# Minibinder mutations against the galactitol PTS subunit IIA

The target is the PTS system galactitol-specific transporter subunit IIA from Bacillota.

Target sequence: MIKDKNQLFEHGLIFQEDFTNLDQAFEIMADKLFKLGLTKEHYLESIKEREKNYPTGIDLSVIEKDFPNVAIPHTESEYCNATKVILVKLQNEINVKNMMDSDSELKVKYLFMILNKAGEEQANILANIMDFVTNKNNINSLEKAETIEELYNVVKNN

Starting binder: QKYTYEEIYRRLKALSEEFENFLEFVEKFLSSGRILNDNDYESLIFRFEILVYYFYRFFVEKQ

The two are predicted to dock like this:
């Protein structure tokens, strides 16, 4: 039942980026994912529309005051060619609407973009991400990581 | 390290506020009269999972 966590995180799907806002993040990342063969036509339009209607920002300061916030942008399985999680560490935080309270915005430092071709086990993917990002040692390791390889080692060792 | 009374209260208050936000979402949805689509259902499940993880970190796993 439970798939190997290492199948969700790949070395080539770890990025460090500097975006001015979420729309730019979606535009640039959708282009990258399409060129990698991981998404289908209209993925960009779909993920923008879904985020507008179902925000994915997660307030980790609920757990610990100084935790960086994250988001889990994703869209329907029909736009995905694979089941993968893309990690993006942002050089500068961007505003993302809070999933739990869409009238508020969060300053987000990490994007966990979810691709799910099968449409199954989506709750398990979220559970794995939540287990990871709510752990203080993992957050500290992400914050200390300065290279793509270091970031990958943080996610793969969990 | 053990939690102080102030830290326990802070965690309980934070969790209560997050649960209140969850209930507001459910109430807005019910008042809309819309039938749940797959995205609505996923949103409900994801919000609940996040609450479960907040509770787990606050009261089950020590830091």

Every structure and effect on binding here is a presumably reasonable computational prediction, not a measurement.

## The middle of helix 2

The first trial changes binder Phe46 to Leu, replacing a ring that lies against target Ile72, His74, Met99, Gln122 and Leu126. This is predicted to be damaging. Leucine keeps only Met99 and Leu126, probably because it is too small to fill the pocket.

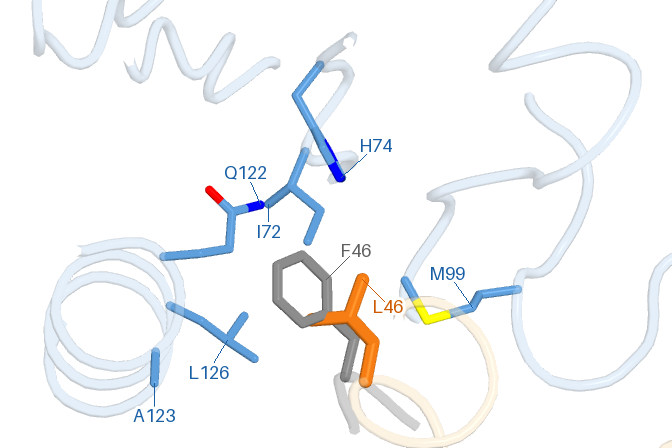
Phe46 to Leu near target Ile72, His74 and Leu126, with the old side chain gray, the new one orange and target residues blue. Each close-up shows one of several predicted models, with close polar atoms joined by dashes; the discussion ignores those that don't recur across predictions.

Trial 2 combines Phe46 to Tyr, Leu51 to Lys, Tyr53 to Phe and Tyr54 to Ile. The original residues meet, respectively, the target's His74 pocket, Met100, the helix around Met130, and the Asp59–Ile63 stretch. The predicted loss is large. The binder cannot be placed reliably, so there are no contacts to identify a culprit.

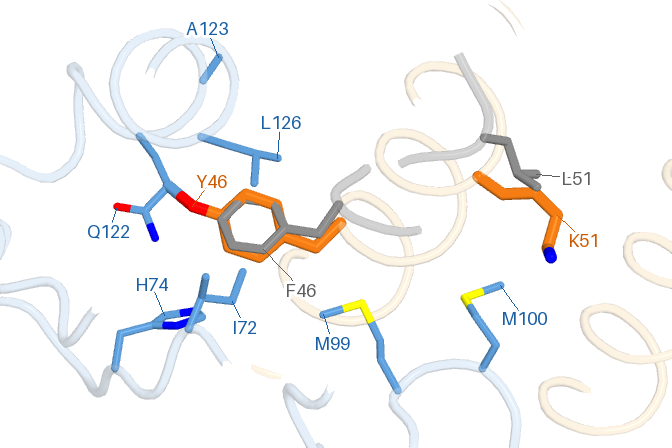
Phe46 to Tyr and Leu51 to Lys, with target His74, Met100 and Leu126.

Trial 3 makes Tyr3 to Leu and Glu17 to Lys away from the interface, plus Arg47 to Lys and Ile50 to Val. Arg47 hydrogen-bonds to the target's Met99 backbone and touches Met100; Ile50 meets target Ile58, Met99 and Met130. The set is predicted to be advantageous and becomes the parent. Lys47 preserves the arginine's contacts, while Val50 drops Met99. Binder Arg10 now reaches target Ser61 and Lys65 as binder Phe58 disengages. A slight reseating may help, but no single mutation can be credited.

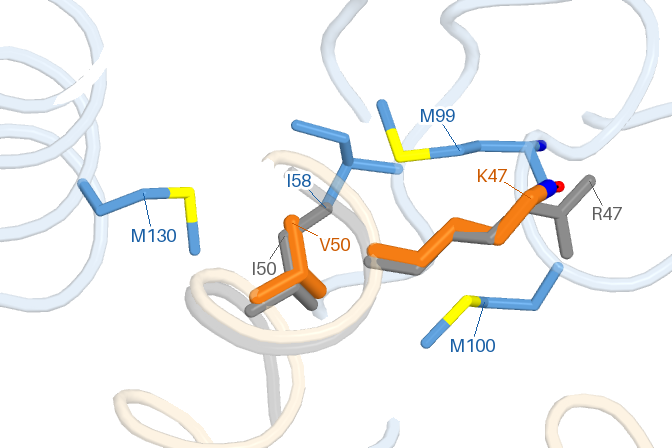
Ile50 to Val and Arg47 to Lys, with target Ile58, Met99, Met100 and Met130.

Binder Tyr53 lies along target Ala127, Met130 and Asp131, hydrogen-bonding to the Ala127 backbone. Trial 4, Tyr53 to Gln, is predicted to be tolerated, with no real change, and the parent stays. Glutamine retains only Met130, suggesting that the tyrosine contributes less than its contacts imply.

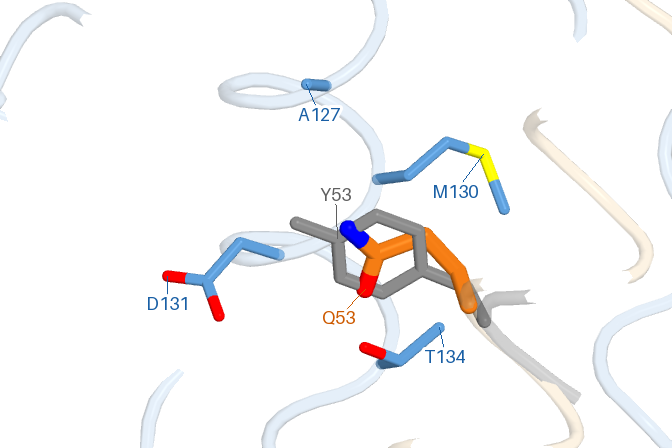
Tyr53 to Gln beside target Ala127, Met130 and Asp131.

Trial 5 brings Glu18 to Tyr, Glu49 to Asp, Val50 to Met and Tyr54 to Met. Glu18 touches target Val62 and Met100, Glu49 meets Ala123 and Leu126, and Val50 meets Ile58 and Met130. Binder Tyr54 covers target Val62 and Ile63 and bonds to the Asp59 backbone. A large loss is predicted. Tyr18 bonds to target Asn98 and Met50 reaches further, but Asp49 disengages and Met54 only grazes target Val62. Uncovering those hydrophobic patches may outweigh the additions.

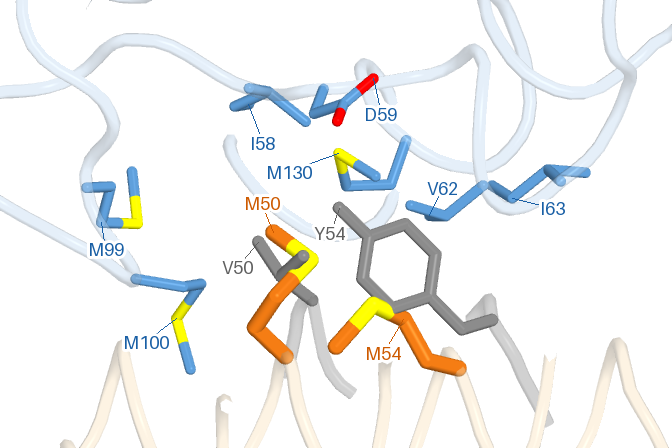
Val50 to Met and Tyr54 to Met, with target Ile58, Val62, Ile63 and Met130.

Trial 6 pairs Glu49 to Ile, beside target Ala123 and Leu126, with Phe25 to Tyr and Lys62 to Asn, at positions without steady contacts. The result is a predicted gain, and all three are carried forward. Ile49 keeps the same neighbours, and Tyr25 brushes target Tyr54. A hydrocarbon plausibly suits alanine and leucine better than a carboxylate does, though that mutation is not tested alone.

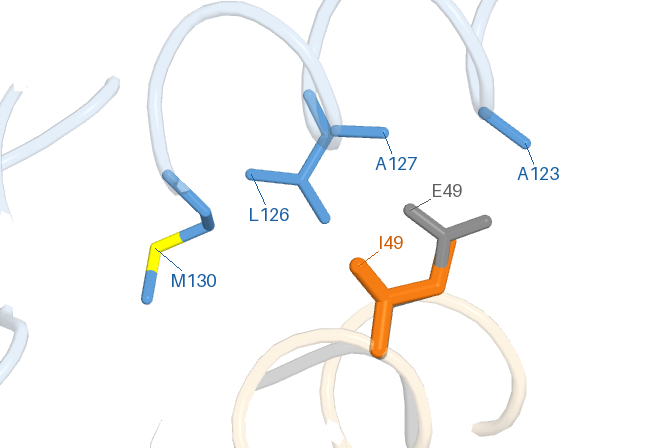
Glu49 to Ile near target Ala123 and Leu126.

## Helix 1 and the polar contacts of helix 2

In trial 7, Glu18 to Pro removes a binder acid that touches target Met100 and sits near the like-charged Asp59. The mutation is predicted to be damaging. Proline makes only glancing contact with Met100, and lacking a backbone NH, it may distort helix 1 enough to outweigh any relief of repulsion.

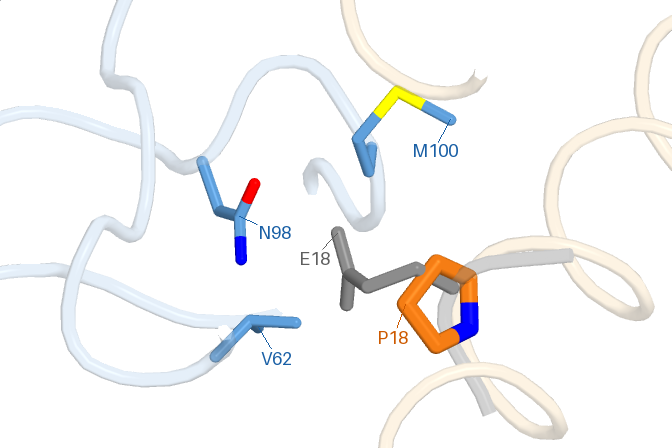
Glu18 to Pro, with target Val62, Asn98 and Met100.

Trial 8 makes Arg10 to His, Glu42 to Gln, Tyr53 to Arg and, off the interface, Glu61 to Asp. Arg10 meets target Ser61 and Lys65, and Tyr53 lies by Asp131. Glu42 forms a salt bridge with target Arg50 and hydrogen bonds with His74 and Gln122. Together they give a predicted loss. His10 keeps its partners, but Gln42 retains only a hydrogen bond to Arg50. Arg53 pairs with Asp131 while binder Arg57 loses that salt bridge, so the new charge may merely displace an existing one.

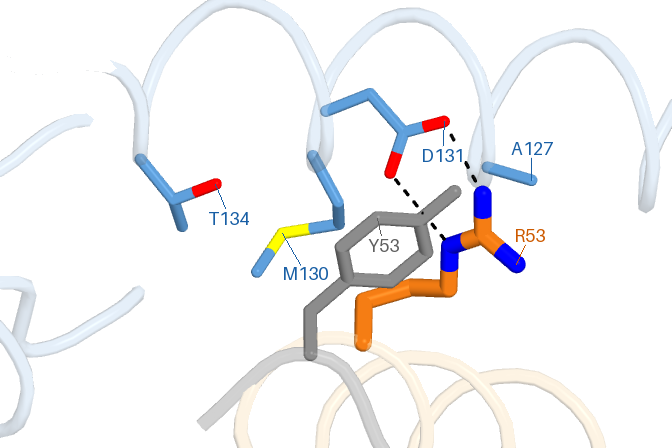
Tyr53 to Arg beside target Ala127, Met130 and Asp131.

Trial 9 combines Ala14 to Ser, Asn21 to Lys, Lys47 to Leu and Arg57 to Asn. The first three positions meet target Val62, Met100 and Met99, respectively, while Arg57 touches Ile63 and bonds to Asp131 and Thr134. The combination is predicted to be damaging. Ser14 and Lys21 stay in contact, but Leu47 cannot bond to the Met99 backbone and Asn57 keeps only Ile63. Those missing polar links are a likely cost.

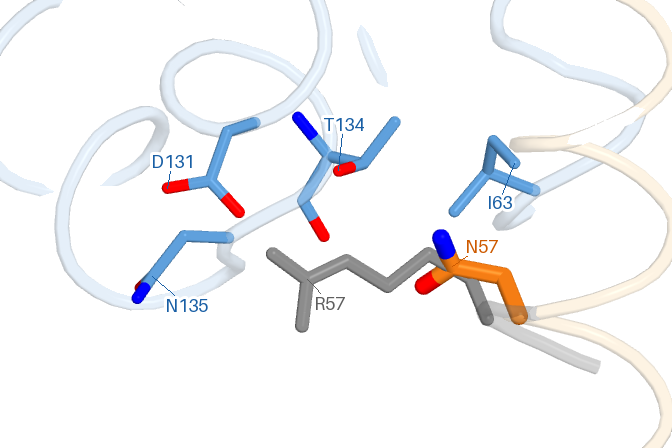
Arg57 to Asn, with target Ile63, Asp131 and Thr134.

Next come Tyr25 to Leu, Glu42 to Tyr, Phe46 to Val and Lys47 to Arg, in trial 10. Tyr25 skims target Tyr54, Glu42 pairs with Arg50, Phe46 occupies the His74 pocket and Lys47 bonds to Met99. The predicted outcome is a loss. Arg47 keeps the lysine's contacts, but Tyr42 hardly reaches Arg50, and Val46 loses target Ile72, His74 and Gln122. As with leucine, the pocket seems underfilled.

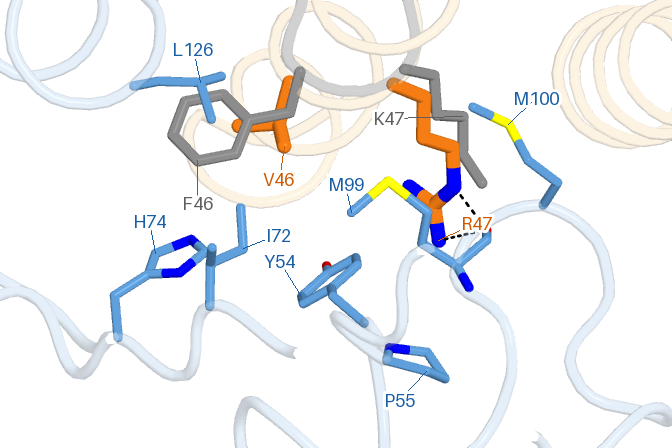
Phe46 to Val and Lys47 to Arg, with target Ile72, His74, Met99 and Leu126.

## Around Asp38 and Ala14

Binder Asp38 has no steady target contact, and trial 11 changes Asp38 to Lys. This is predicted to be advantageous, giving a new parent. Lys38 has no steady partner either, and the only addition is binder Asn21 touching target Asp101. The contacts do not explain the gain, though longer-range electrostatics might.

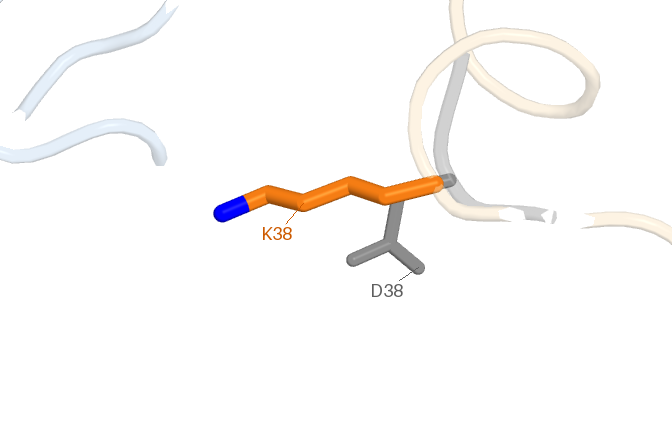
Asp38 to Lys, with no target residue close enough to draw.

Trial 12 tests Ala14 to Leu, where the binder's methyl group rests against target Val62. A loss is predicted. Leucine meets the same valine and adds no partner, so its bulk may simply crowd a close fit.

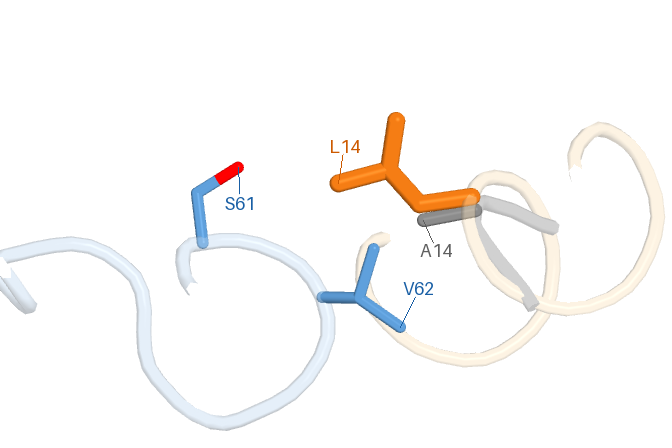
Ala14 to Leu beside target Ser61 and Val62.

Trial 13 repeats Ala14 to Leu with Asn39 to Lys and Asp40 to Glu. Asn39 touches target Tyr54 and hydrogen-bonds to Glu76, while Asp40 bonds to that same tyrosine. This too is predicted to be damaging. Lys39 gains a salt bridge to Glu76, but Glu40 loses the hydrogen bond. Since Leu14 alone gives a loss, the other two are hard to judge.

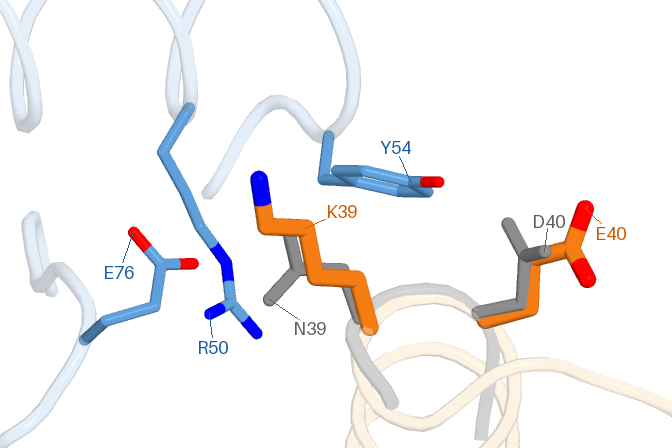
Asn39 to Lys and Asp40 to Glu, with target Arg50, Tyr54 and Glu76.

## The His74 pocket and the Met100 loop

In trial 14, Ala14 to Leu and Asp40 to Glu, facing target Val62 and Tyr54, accompany Phe46 to Glu in the His74 pocket. Here the predicted loss is large. Glu46 hydrogen-bonds to target His74 and Gln122 but leaves Ile72. The other two mutations appeared in the previous, milder loss, which points to the cost of putting a charge in a largely hydrophobic pocket.

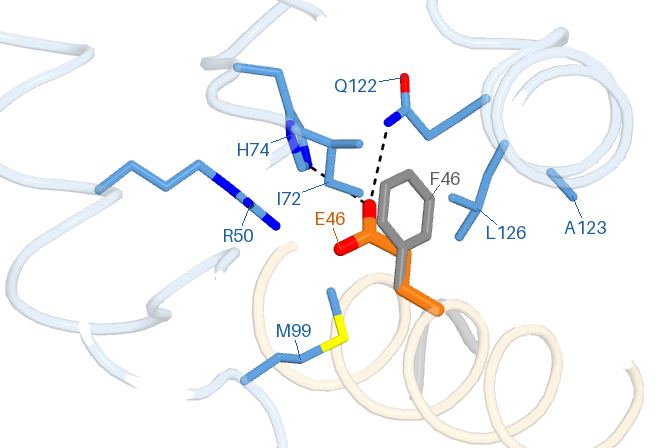
Phe46 to Glu among target Ile72, His74, Gln122 and Leu126.

Trial 15 makes Glu18 to Phe, Asn21 to Asp, Glu42 to Asp and Lys47 to Gln. Glu18, Asn21 and Lys47 all touch target Met100, while Glu42 links Arg50, His74 and Gln122. The set is predicted to be severely damaging. Gln47 keeps its backbone bond, but Asp42 appears too short to sustain the polar network, and Asp21 withdraws from target Asp101. Phe18 turns to target Val62, which binder Ala14 no longer touches, hinting that helix 1 is displaced.

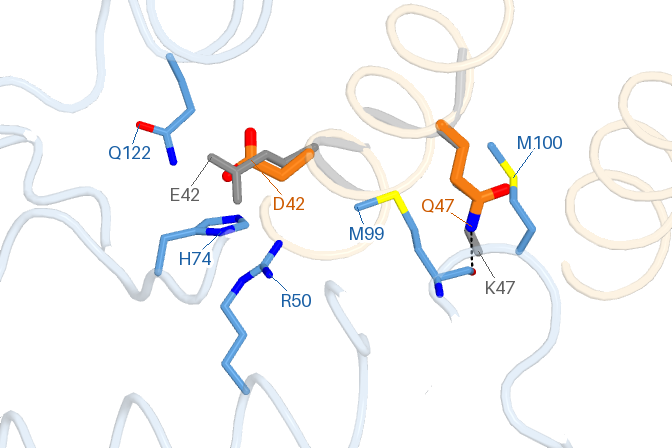
Glu42 to Asp and Lys47 to Gln, with target Arg50, His74, Met99 and Gln122.

Trial 16 changes Glu18 to Thr and Asn21 to Tyr, both beside target Met100, and Tyr53 to His, beside Ala127 and Asp131. It yields a predicted loss. Tyr21 and His53 add hydrogen bonds to target Asp101 and Asp131, respectively. However, binder Arg57 loses its salt bridge, and binder Val50 and Leu51 lose methionine contacts, perhaps a poor exchange.

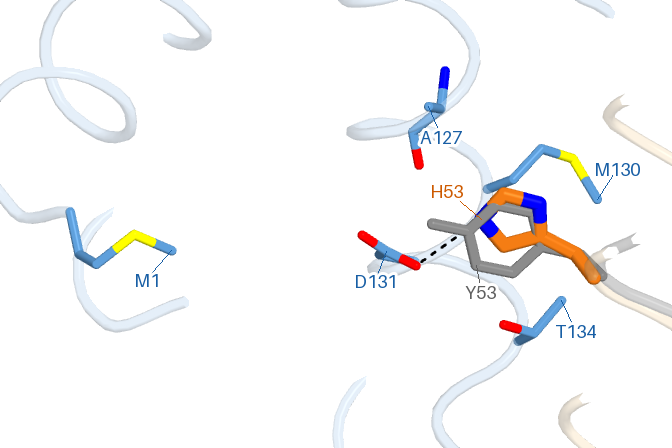
Tyr53 to His near target Ala127, Met130 and Asp131.

Trial 17 combines Arg10 to Gln, Glu18 to Trp, Asn21 to Gln and Lys47 to Leu. Arg10 bonds to the target's Ser61 backbone, and the others flank Met100, with Lys47 bonding to Met99. The prediction is a large loss. Both backbone bonds disappear, and Gln21 loses target Asp101. Trp18 reaches target Val62 while binder Ala14 leaves it, again suggesting that a bulky ring shifts helix 1.

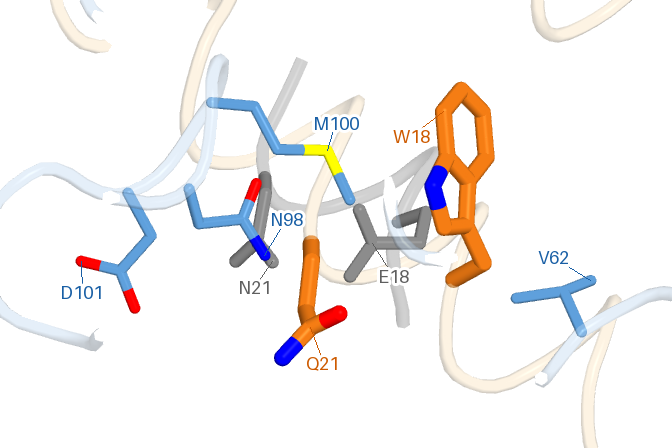
Glu18 to Trp and Asn21 to Gln, with target Val62, Met100 and Asp101.

## What the target wants

The best design is the parent from trial 11, carrying the mutations of trials 3, 6 and 11. It shows a large predicted gain over the start, with a confidently modelled interface.

Best design: QKLTYEEIYRRLKALSKEFENFLEYVEKFLSSGRILNKNDYESLIFKFIVLVYYFYRFFVENQ

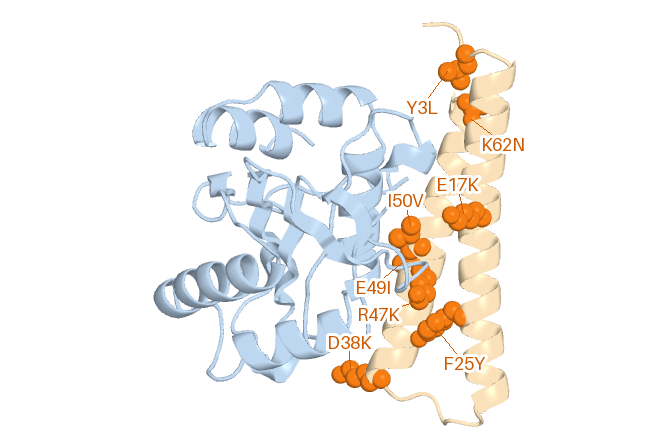
The final complex, with the target pale blue, the binder pale orange and side chains that differ from the start as orange spheres.

The predictions favor an interface carried by binder helix 2. Its clearest requirement is Phe46, filling the pocket around target Ile72, His74 and Leu126. Hydrophobic Ile49, Val50 and Leu51 extend that patch, and binder Tyr54 covers target Val62 and Ile63. Position 53 is more forgiving, accepting glutamine.

Evidence for the polar positions comes from combined mutations. It favors binder Glu42 reaching target Arg50, His74 and Gln122, lysine or arginine at binder position 47 for the Met99 backbone, and binder Arg57 for target Asp131 and Thr134. On helix 1, the favored design keeps Ala14 small, with Arg10 and Arg11 bonding to the target's Ser61–Glu64 stretch. At binder position 38, lysine is preferred to aspartate despite making no steady contact.

The predictions argue against a smaller or charged residue at binder position 46, bulk at 14, and proline or probably an aromatic ring at 18. New polar bonds seem a poor trade when they cost existing salt bridges or hydrophobic contacts.